# Fitting a nanobody to EthD

How can one binder satisfy both polar and greasy groups on a surface made of helix, strand and loop? This site on ethyl tert-butyl ether degradation protein EthD mixes glutamates and glutamines, which are costly to strip of water, with hydrophobic side chains that favor burial.

Target sequence: MIKVSVLYPNKAGVRFDLSYYCNEHMEIVRECLGAACKGIAVDAAISSDPLQPYCAIGHLFFDSVEVFQQAFAPHAERIMGDLPNFTDSQPLVQISDVLMAP

Starting nanobody: QVQLVESGGALVQPGGSLRLSCAASGFDFSRSIMSWYRQAPGKEREWVAAIVSKSGITSYEDSVKGRFTISRDDARNTVYLQMNSLKPEDTAVYYCARLGLEGGILWLYWGQGTQVTVSS

A model of the two together, with the target as the first chain:
């Protein structure tokens, strides 16, 4: 099990529409990735404290990096092209092994 | 600086074959997903094929499956699209695309495109 984490930096003046992200963007993601994506989690920063490094984090779960790459490649333009509809932030991406989960 | 240069587009009769090439520079080719997209006149750009980094695992859009073959030559930093049994519906500008992760940022880059025309 691997996780693709999409981390949106918390900078002064950043625009991030959490409602669109959860309800519209993630629907595009589910439609595109289908059964290959085993789960989606979205985190929002608990406080407006500018010292928190990220205002939002999205997590996408896959059985392997190869499964992620195969599922994402056909839809990369559509998924990445939707970012301006909810943020002006340039996200960071980390791909990780999931070693422990609740 | 990322550069993707497509070549090999031509006018060809139905049933013919073409091989497109995409010469790549300015990034770690061996760790990149390389793809071909196409855009027919009056239509949106559509994905055609992808080849995953070192594993060489390939995937294809249903209408080209069995007729098109994507491949890569890591020593020459080049991706290919072998197109066989070409149909008029395959007429489009074909784009090479690179999806990569650099400095923690996911980038999607496009080439300039090469024209493929299939007509009698």
């Amino acid at each position: 099990m691997i996780k693709v984490s999409v981390l949106y930096p918390n900078k002064a003046g950043v625009r991030f529409d959490l409602s669109y992200y959860c309800n519209e963007h993630m629907e595009i993601v589910r439609e595109c990735l289908g059964a290959a994506c085993k789960g989606i989690a979205v985190d929002a920063a608990i406080s407006s404290d500018p010292l928190q490094p990220y205002c939002a984090i999205g997590h996408l779960f896959f059985d392997s990096v190869e499964v992620f790459q195969q599922a994402f490649a056909p839809h990369a333009e559509r998924i990445m092209g939707d970012l301006p509809n909810f943020t002006d932030s340039q996200p960071l991406v980390q791909i990780s092994d999931v070693l422990m989960a609740p | 600086q990322v550069q993707l240069v497509e070549s090999g587009g031509a006018l060809v009769q139905p049933g013919g074959s073409l091989r497109l090439s995409c010469a790549a520079s300015g990034f770690d080719f061996s760790r990149s997903i390389m793809s071909w997209y196409r855009q027919a006149p009056g239509k949106e750009r559509e994905w055609v094929a992808a080849i995953v980094s070192k594993s060489g695992i390939t995937s294809y859009e249903d209408s080209v499956k069995g007729r098109f073959t994507i491949s890569r030559d890591d020593a020459r930093n080049t991706v290919y699209l072998q197109m066989n049994s070409l149909k008029p519906e395959d007429t489009a500008v074909y784009y090479c695309a690179r999806l990569g992760l650099e400095g923690g940022i996911l980038w999607l880059y496009w080439g300039q495109g090469t024209q493929v025309t299939v007509s009698s």

None of these binders has been made or assayed; structures and outcomes alike are computed. Numbering runs sequentially along each chain rather than by an antibody scheme, and residues belong to the nanobody unless marked as the target's. Each round modifies the parent sequence, meaning the best design so far.

## Round 1

Problem: What do L99W and L101I do together in CDR3?

Solution: They are predicted to destabilize the complex. One adds bulk and the other shifts a branch, but neither design has a reliable binding geometry, so contacts cannot explain the loss.

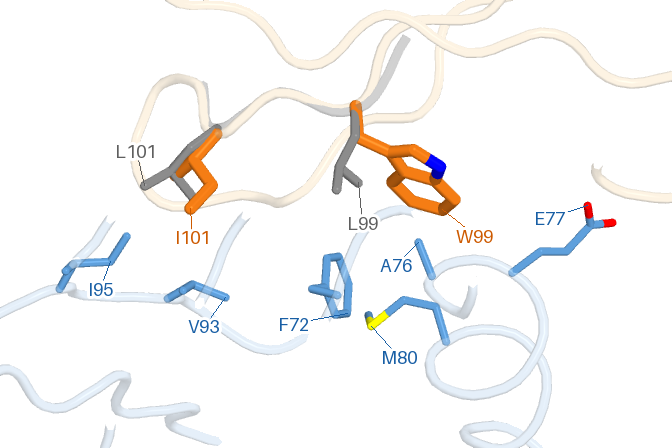
L99W and L101I near target Phe72, Met80 and Val93, with old side chains gray, new ones orange and target residues blue. Only one of the repeated predictions is pictured each time, with dashes for its possible hydrogen bonds; the description keeps to bonds found in a majority of the models.

## Round 2

Problem: How does S59H, in CDR2, fare?

Solution: It is expected to reduce affinity. An imidazole ring replaces a small hydroxyl, but with the nanobody's placement still uncertain, the cause is unclear.

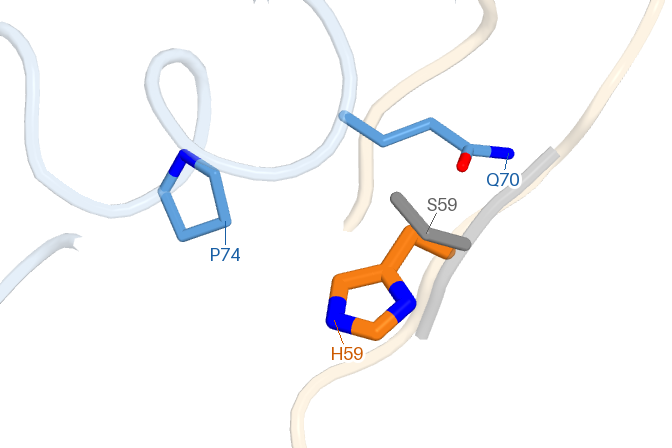
S59H with target Gln70 and Pro74.

## Round 3

Problem: What follows from S53P, also in CDR2?

Solution: This substitution is predicted to stabilize the complex and enters the parent sequence. The nanobody now docks credibly, with Pro53 against target Gln69. Proline restricts the backbone and may hold the loop in a suitable shape.

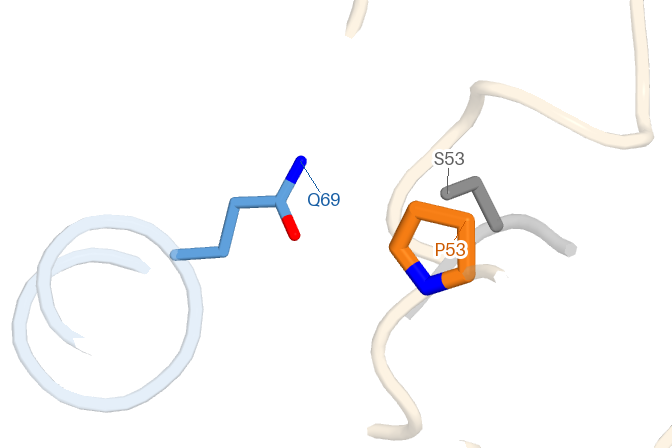
S53P beside target Gln69.

## Round 4

Problem: L101F puts an aromatic ring in CDR3. What happens?

Solution: Expected affinity falls sharply. Leu101 rests on Val93 in a target strand, whereas the variant cannot be placed reliably. The rigid ring may be too bulky here.

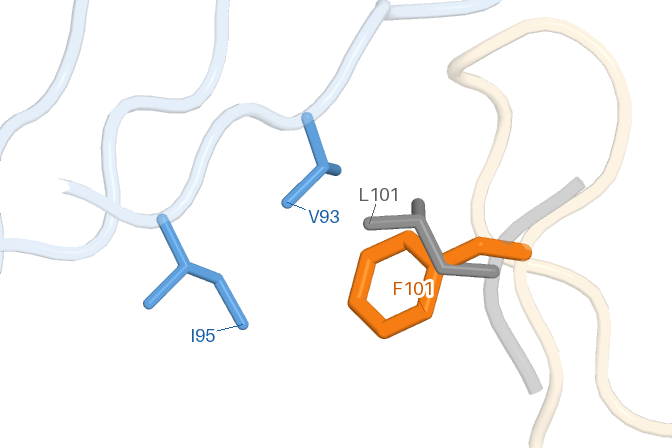
L101F with target Val93 and Ile95.

## Round 5

Problem: V52L lengthens a CDR2 side chain. Does it matter?

Solution: It is predicted to stabilize the complex greatly and is kept. Val52 meets only target Gln69, while Leu52 spans Glu66, Gln69 and Gln70 on the target's helical surface. Even polar side chains have methylene groups to cover, and this reach apparently outweighs losing the packing of Pro53 on target Gln69 and Ile57 on target Gln70.

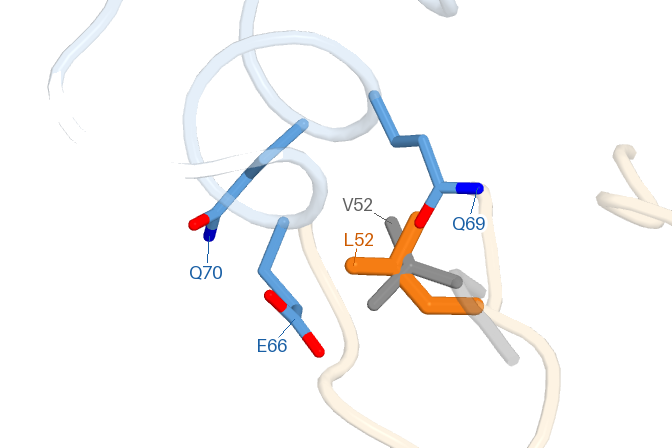
V52L with target Glu66, Gln69 and Gln70.

## Round 6

Problem: What does L52Y do at the same position?

Solution: A large reduction in affinity is expected. Leucine's fit against the target helix gives way to an uncertain docking, suggesting that leucine has a useful reach and tyrosine exceeds the available room.

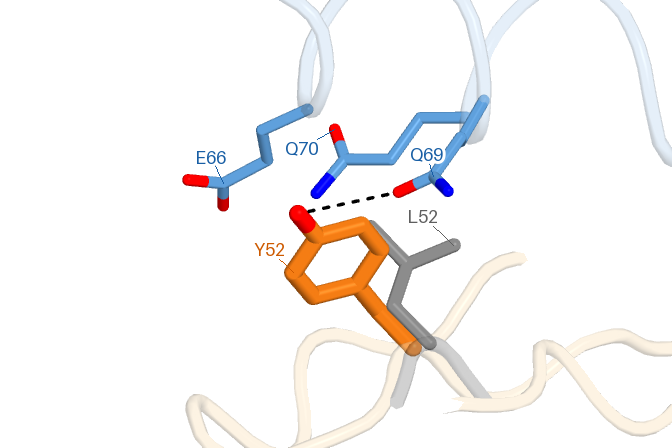
L52Y with target Glu66, Gln69 and Gln70.

## Round 7

Problem: How do P53L in CDR2 and G104A in CDR3 combine?

Solution: The pair is predicted to destabilize the complex severely. Leu53 loses proline's faint touch on target Gln69. Ala104 keeps the backbone hydrogen bond to target Val93 and adds packing on target Leu92, while Ile57 regains target Gln70. These contacts do not explain the loss; altered backbone preferences at either position might.

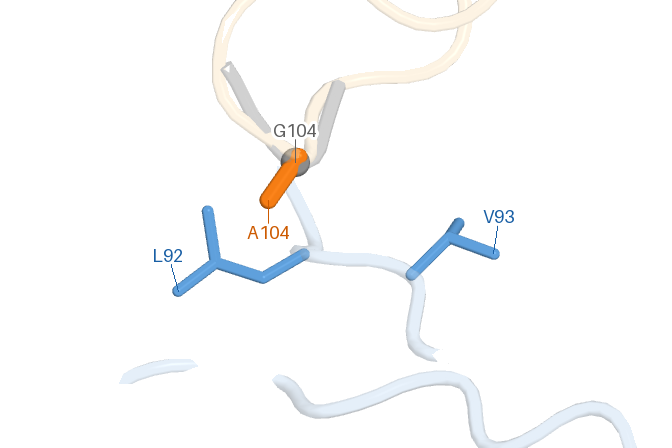
G104A with target Leu92 and Val93.

## Round 8

Problem: I105R adds a charge to CDR3. With what effect?

Solution: Predicted affinity is about unchanged, and Ile105 stays. Arginine retains isoleucine's packing on target Gln90, hydrogen-bonds to its backbone and reaches target Leu92; Trp107 also meets target Gln90. The cost of desolvating and ordering arginine may cancel these gains.

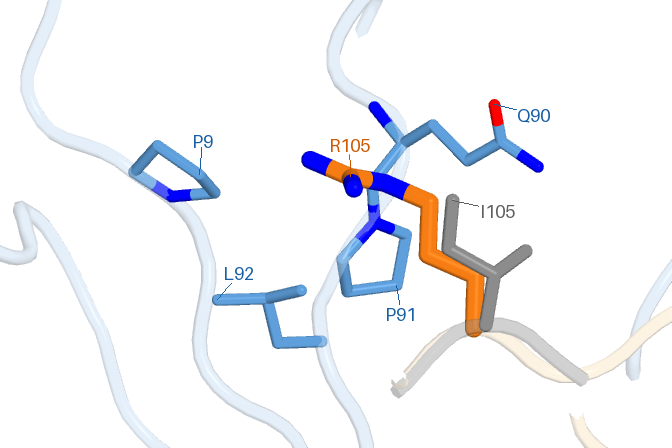
I105R with target Gln90, Pro91 and Leu92.

## Round 9

Problem: What results from A50V in CDR2 with W107Q in CDR3?

Solution: Together they are expected to enhance affinity, and both are carried forward. Valine sits against target Ala73, which alanine only grazes. Gln107 brushes target Met80, whereas tryptophan has no consistent partner. Ser55 and Ser59 gain hydrogen bonds to target Glu66 and Gln70, respectively, though Leu108 leaves target Met80. Valine may fill a gap, but neither substitution can be credited alone.

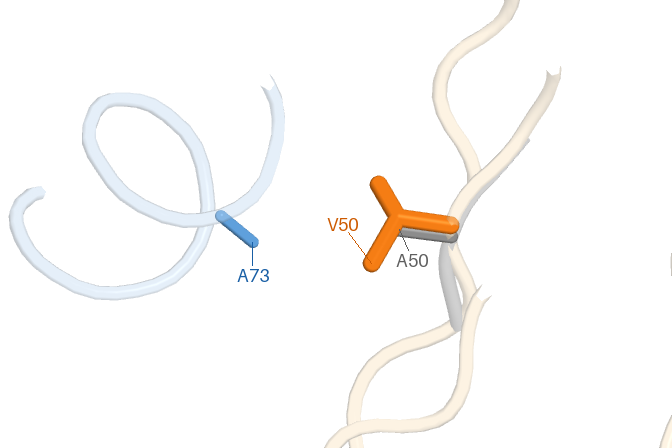
A50V beside target Ala73.

## Round 10

Problem: How does V50Y in CDR2 fare alongside L106I in CDR3?

Solution: Strong destabilization is predicted. Tyr50 extends beyond target Ala73 to target Gln70 and Pro74, bonding to the glutamine's backbone, while Ser59 loses its hydrogen bond. Ile106 keeps target Phe72 and Met80 and adds target Val93. The extra contacts may reflect crowding from either substitution.

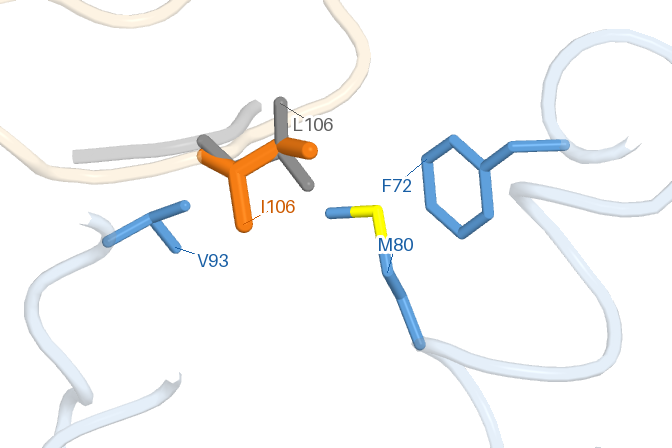
L106I with target Phe72, Met80 and Val93.

## Round 11

Problem: P53T and L108I put beta-branched residues in CDR2 and CDR3. What follows?

Solution: Affinity is expected to drop. Ile108 adds target Met80 to its contacts with target Ala76 and Glu77, but Thr53 loses proline's light contact. Leu52 also releases target Gln70, and Leu99 target Ala76. Either substitution may shift how the loops sit.

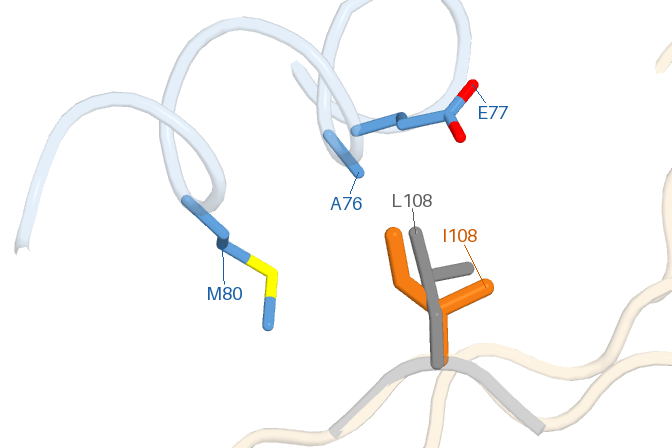
L108I with target Ala76, Glu77 and Met80.

## Round 12

Problem: What does G103M do in CDR3?

Solution: Predicted stability holds roughly level, and the parent sequence stands. Both residues merely skim target Leu92, so methionine probably remains largely exposed. Leu52 loses target Gln70 without evident cost.

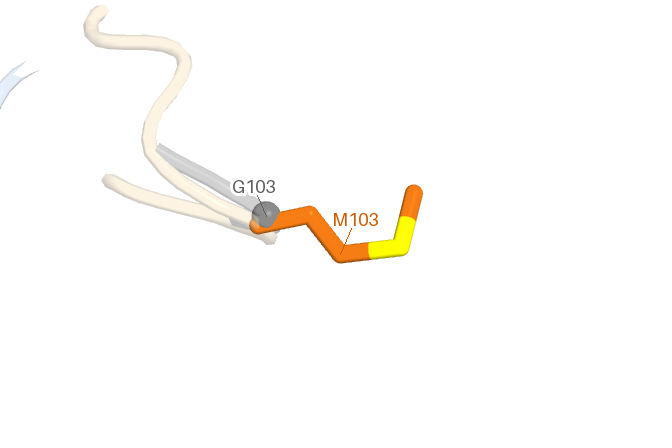
G103M, with no target residue near enough to draw.

## Round 13

Problem: What about K54G in CDR2 plus Q107L in CDR3?

Solution: They are expected to reduce affinity greatly. Neither residue at position 54 consistently meets EthD, and Leu107 loses glutamine's slight contact with target Met80. The bond from Ser55 to target Glu66 disappears, perhaps because glycine loosens CDR2, although the two effects cannot be separated.

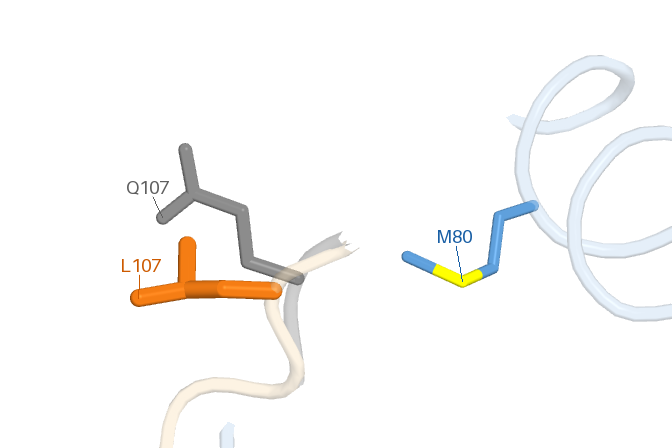
Q107L near target Met80.

## Round 14

Problem: L101Q makes a CDR3 side chain polar. How does the complex respond?

Solution: It is predicted to be destabilized. Glutamine trades leucine's packing on target Val93 for a hydrogen bond to that residue's backbone, which apparently does not repay the lost hydrophobic contact.

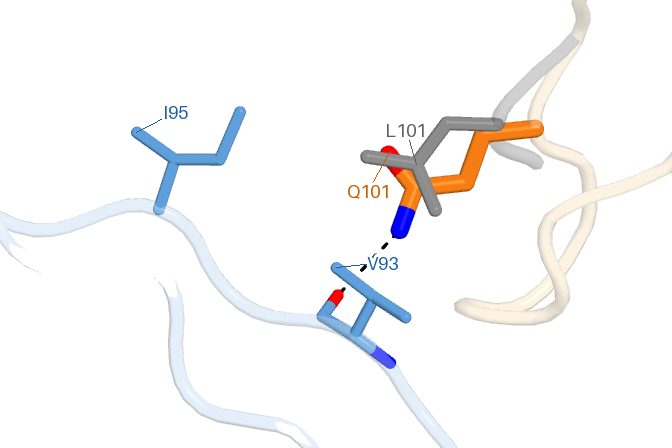
L101Q with target Val93 and Ile95.

## Round 15

Problem: Does V50M, in CDR2, change the picture?

Solution: Little change in affinity is expected, so Val50 remains. Methionine packs against target Gln70 instead of target Ala73, and Ser59 loses its hydrogen bond. The flexible chain seems to find a comparable arrangement.

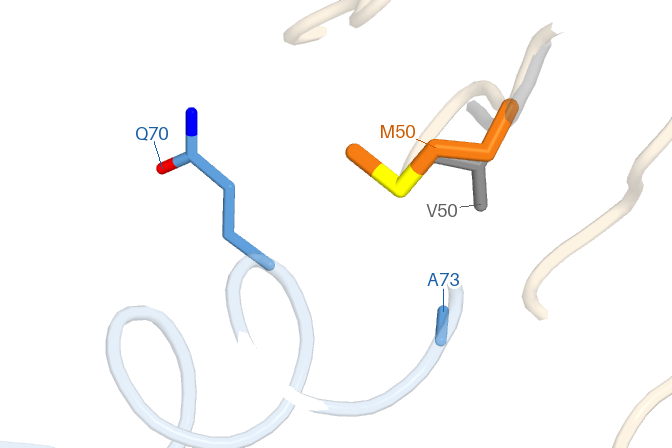
V50M with target Gln70 and Ala73.

## Round 16

Problem: How do L101N and G104R act together in CDR3?

Solution: They are predicted to destabilize the complex substantially. Asn101 scarcely reaches target Val93. Arg104 preserves the backbone bond and adds a hydrogen bond to target Gln94, while Ile105 gains target Leu92. Lost leucine packing plausibly contributes, as in round 14, but replacing glycine may also matter.

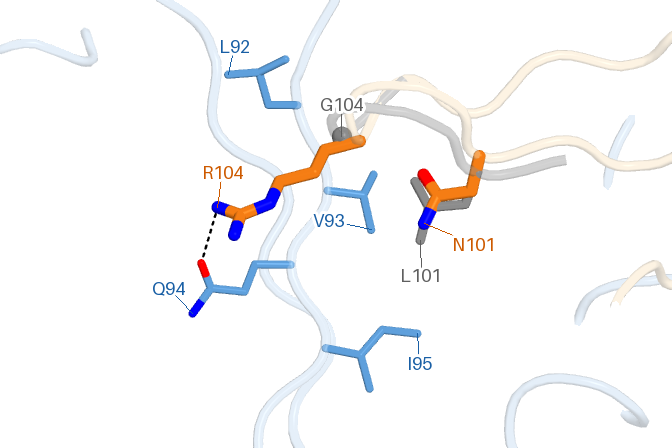
G104R and L101N with target Leu92, Val93 and Gln94.

## Round 17

Problem: L99M exchanges similarly sized hydrophobic residues in CDR3. What is the result?

Solution: Expected affinity is much reduced. Leucine bridges target Phe72, Ala76 and Met80, whereas methionine engages target Phe72 and Ala73, and Ser55 loses its bond to target Glu66. Leucine's branched shape appears to matter beyond its greasiness.

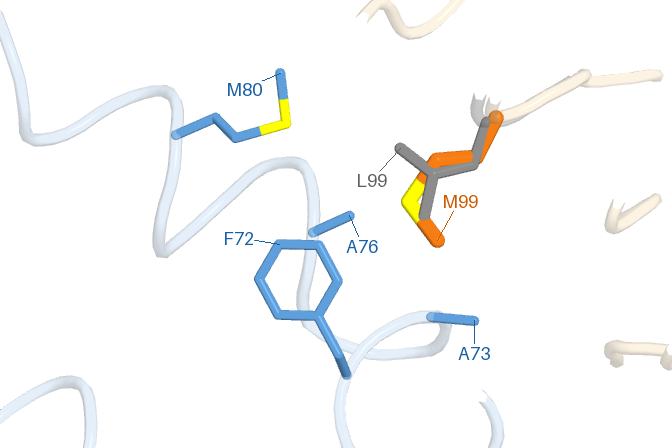
L99M with target Phe72, Ala73, Ala76 and Met80.

## What EthD asks of a binder

The best variant comes from round 9 and carries A50V, V52L, S53P and W107Q. It has a confidently modelled interface and far higher predicted affinity than the start.

Final sequence: QVQLVESGGALVQPGGSLRLSCAASGFDFSRSIMSWYRQAPGKEREWVAVILPKSGITSYEDSVKGRFTISRDDARNTVYLQMNSLKPEDTAVYYCARLGLEGGILQLYWGQGTQVTVSS

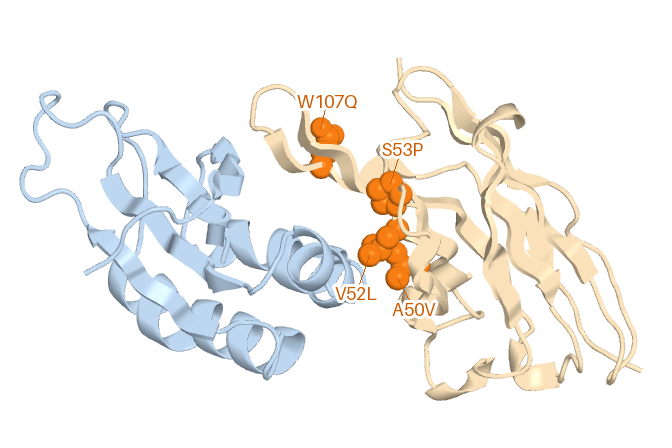
The final complex, with EthD pale blue, the nanobody pale orange and side chains that differ from the start as orange spheres.

In CDR2, the predictions favor Leu52 across target Glu66, Gln69 and Gln70, proline at 53, and valine or methionine at 50. Ser55 and Ser59 supply hydrogen bonds, although the latter bond seems dispensable.

In CDR3, they favor leucines: Leu99 and Leu106 on target Phe72 and Met80, Leu108 on target Ala76 and Glu77, and Leu101 on target Val93, whose backbone pairs with Gly104. Positions 103 and 105 tolerate the substitutions tried. Among positions never varied, Ile33 covers target Gln69, Trp47 covers target Pro74, and target Glu77 receives packing from Trp110 and a salt bridge from Arg45.

The predictions disfavor aromatic rings at 52 and 101, polar residues at 101 and methionine at 99. Paired substitutions also suggest caution over tyrosine at 50 and over replacing Pro53, Lys54 or Gly104. Overall, they favor well-fitted aliphatic side chains over simply adding contacts.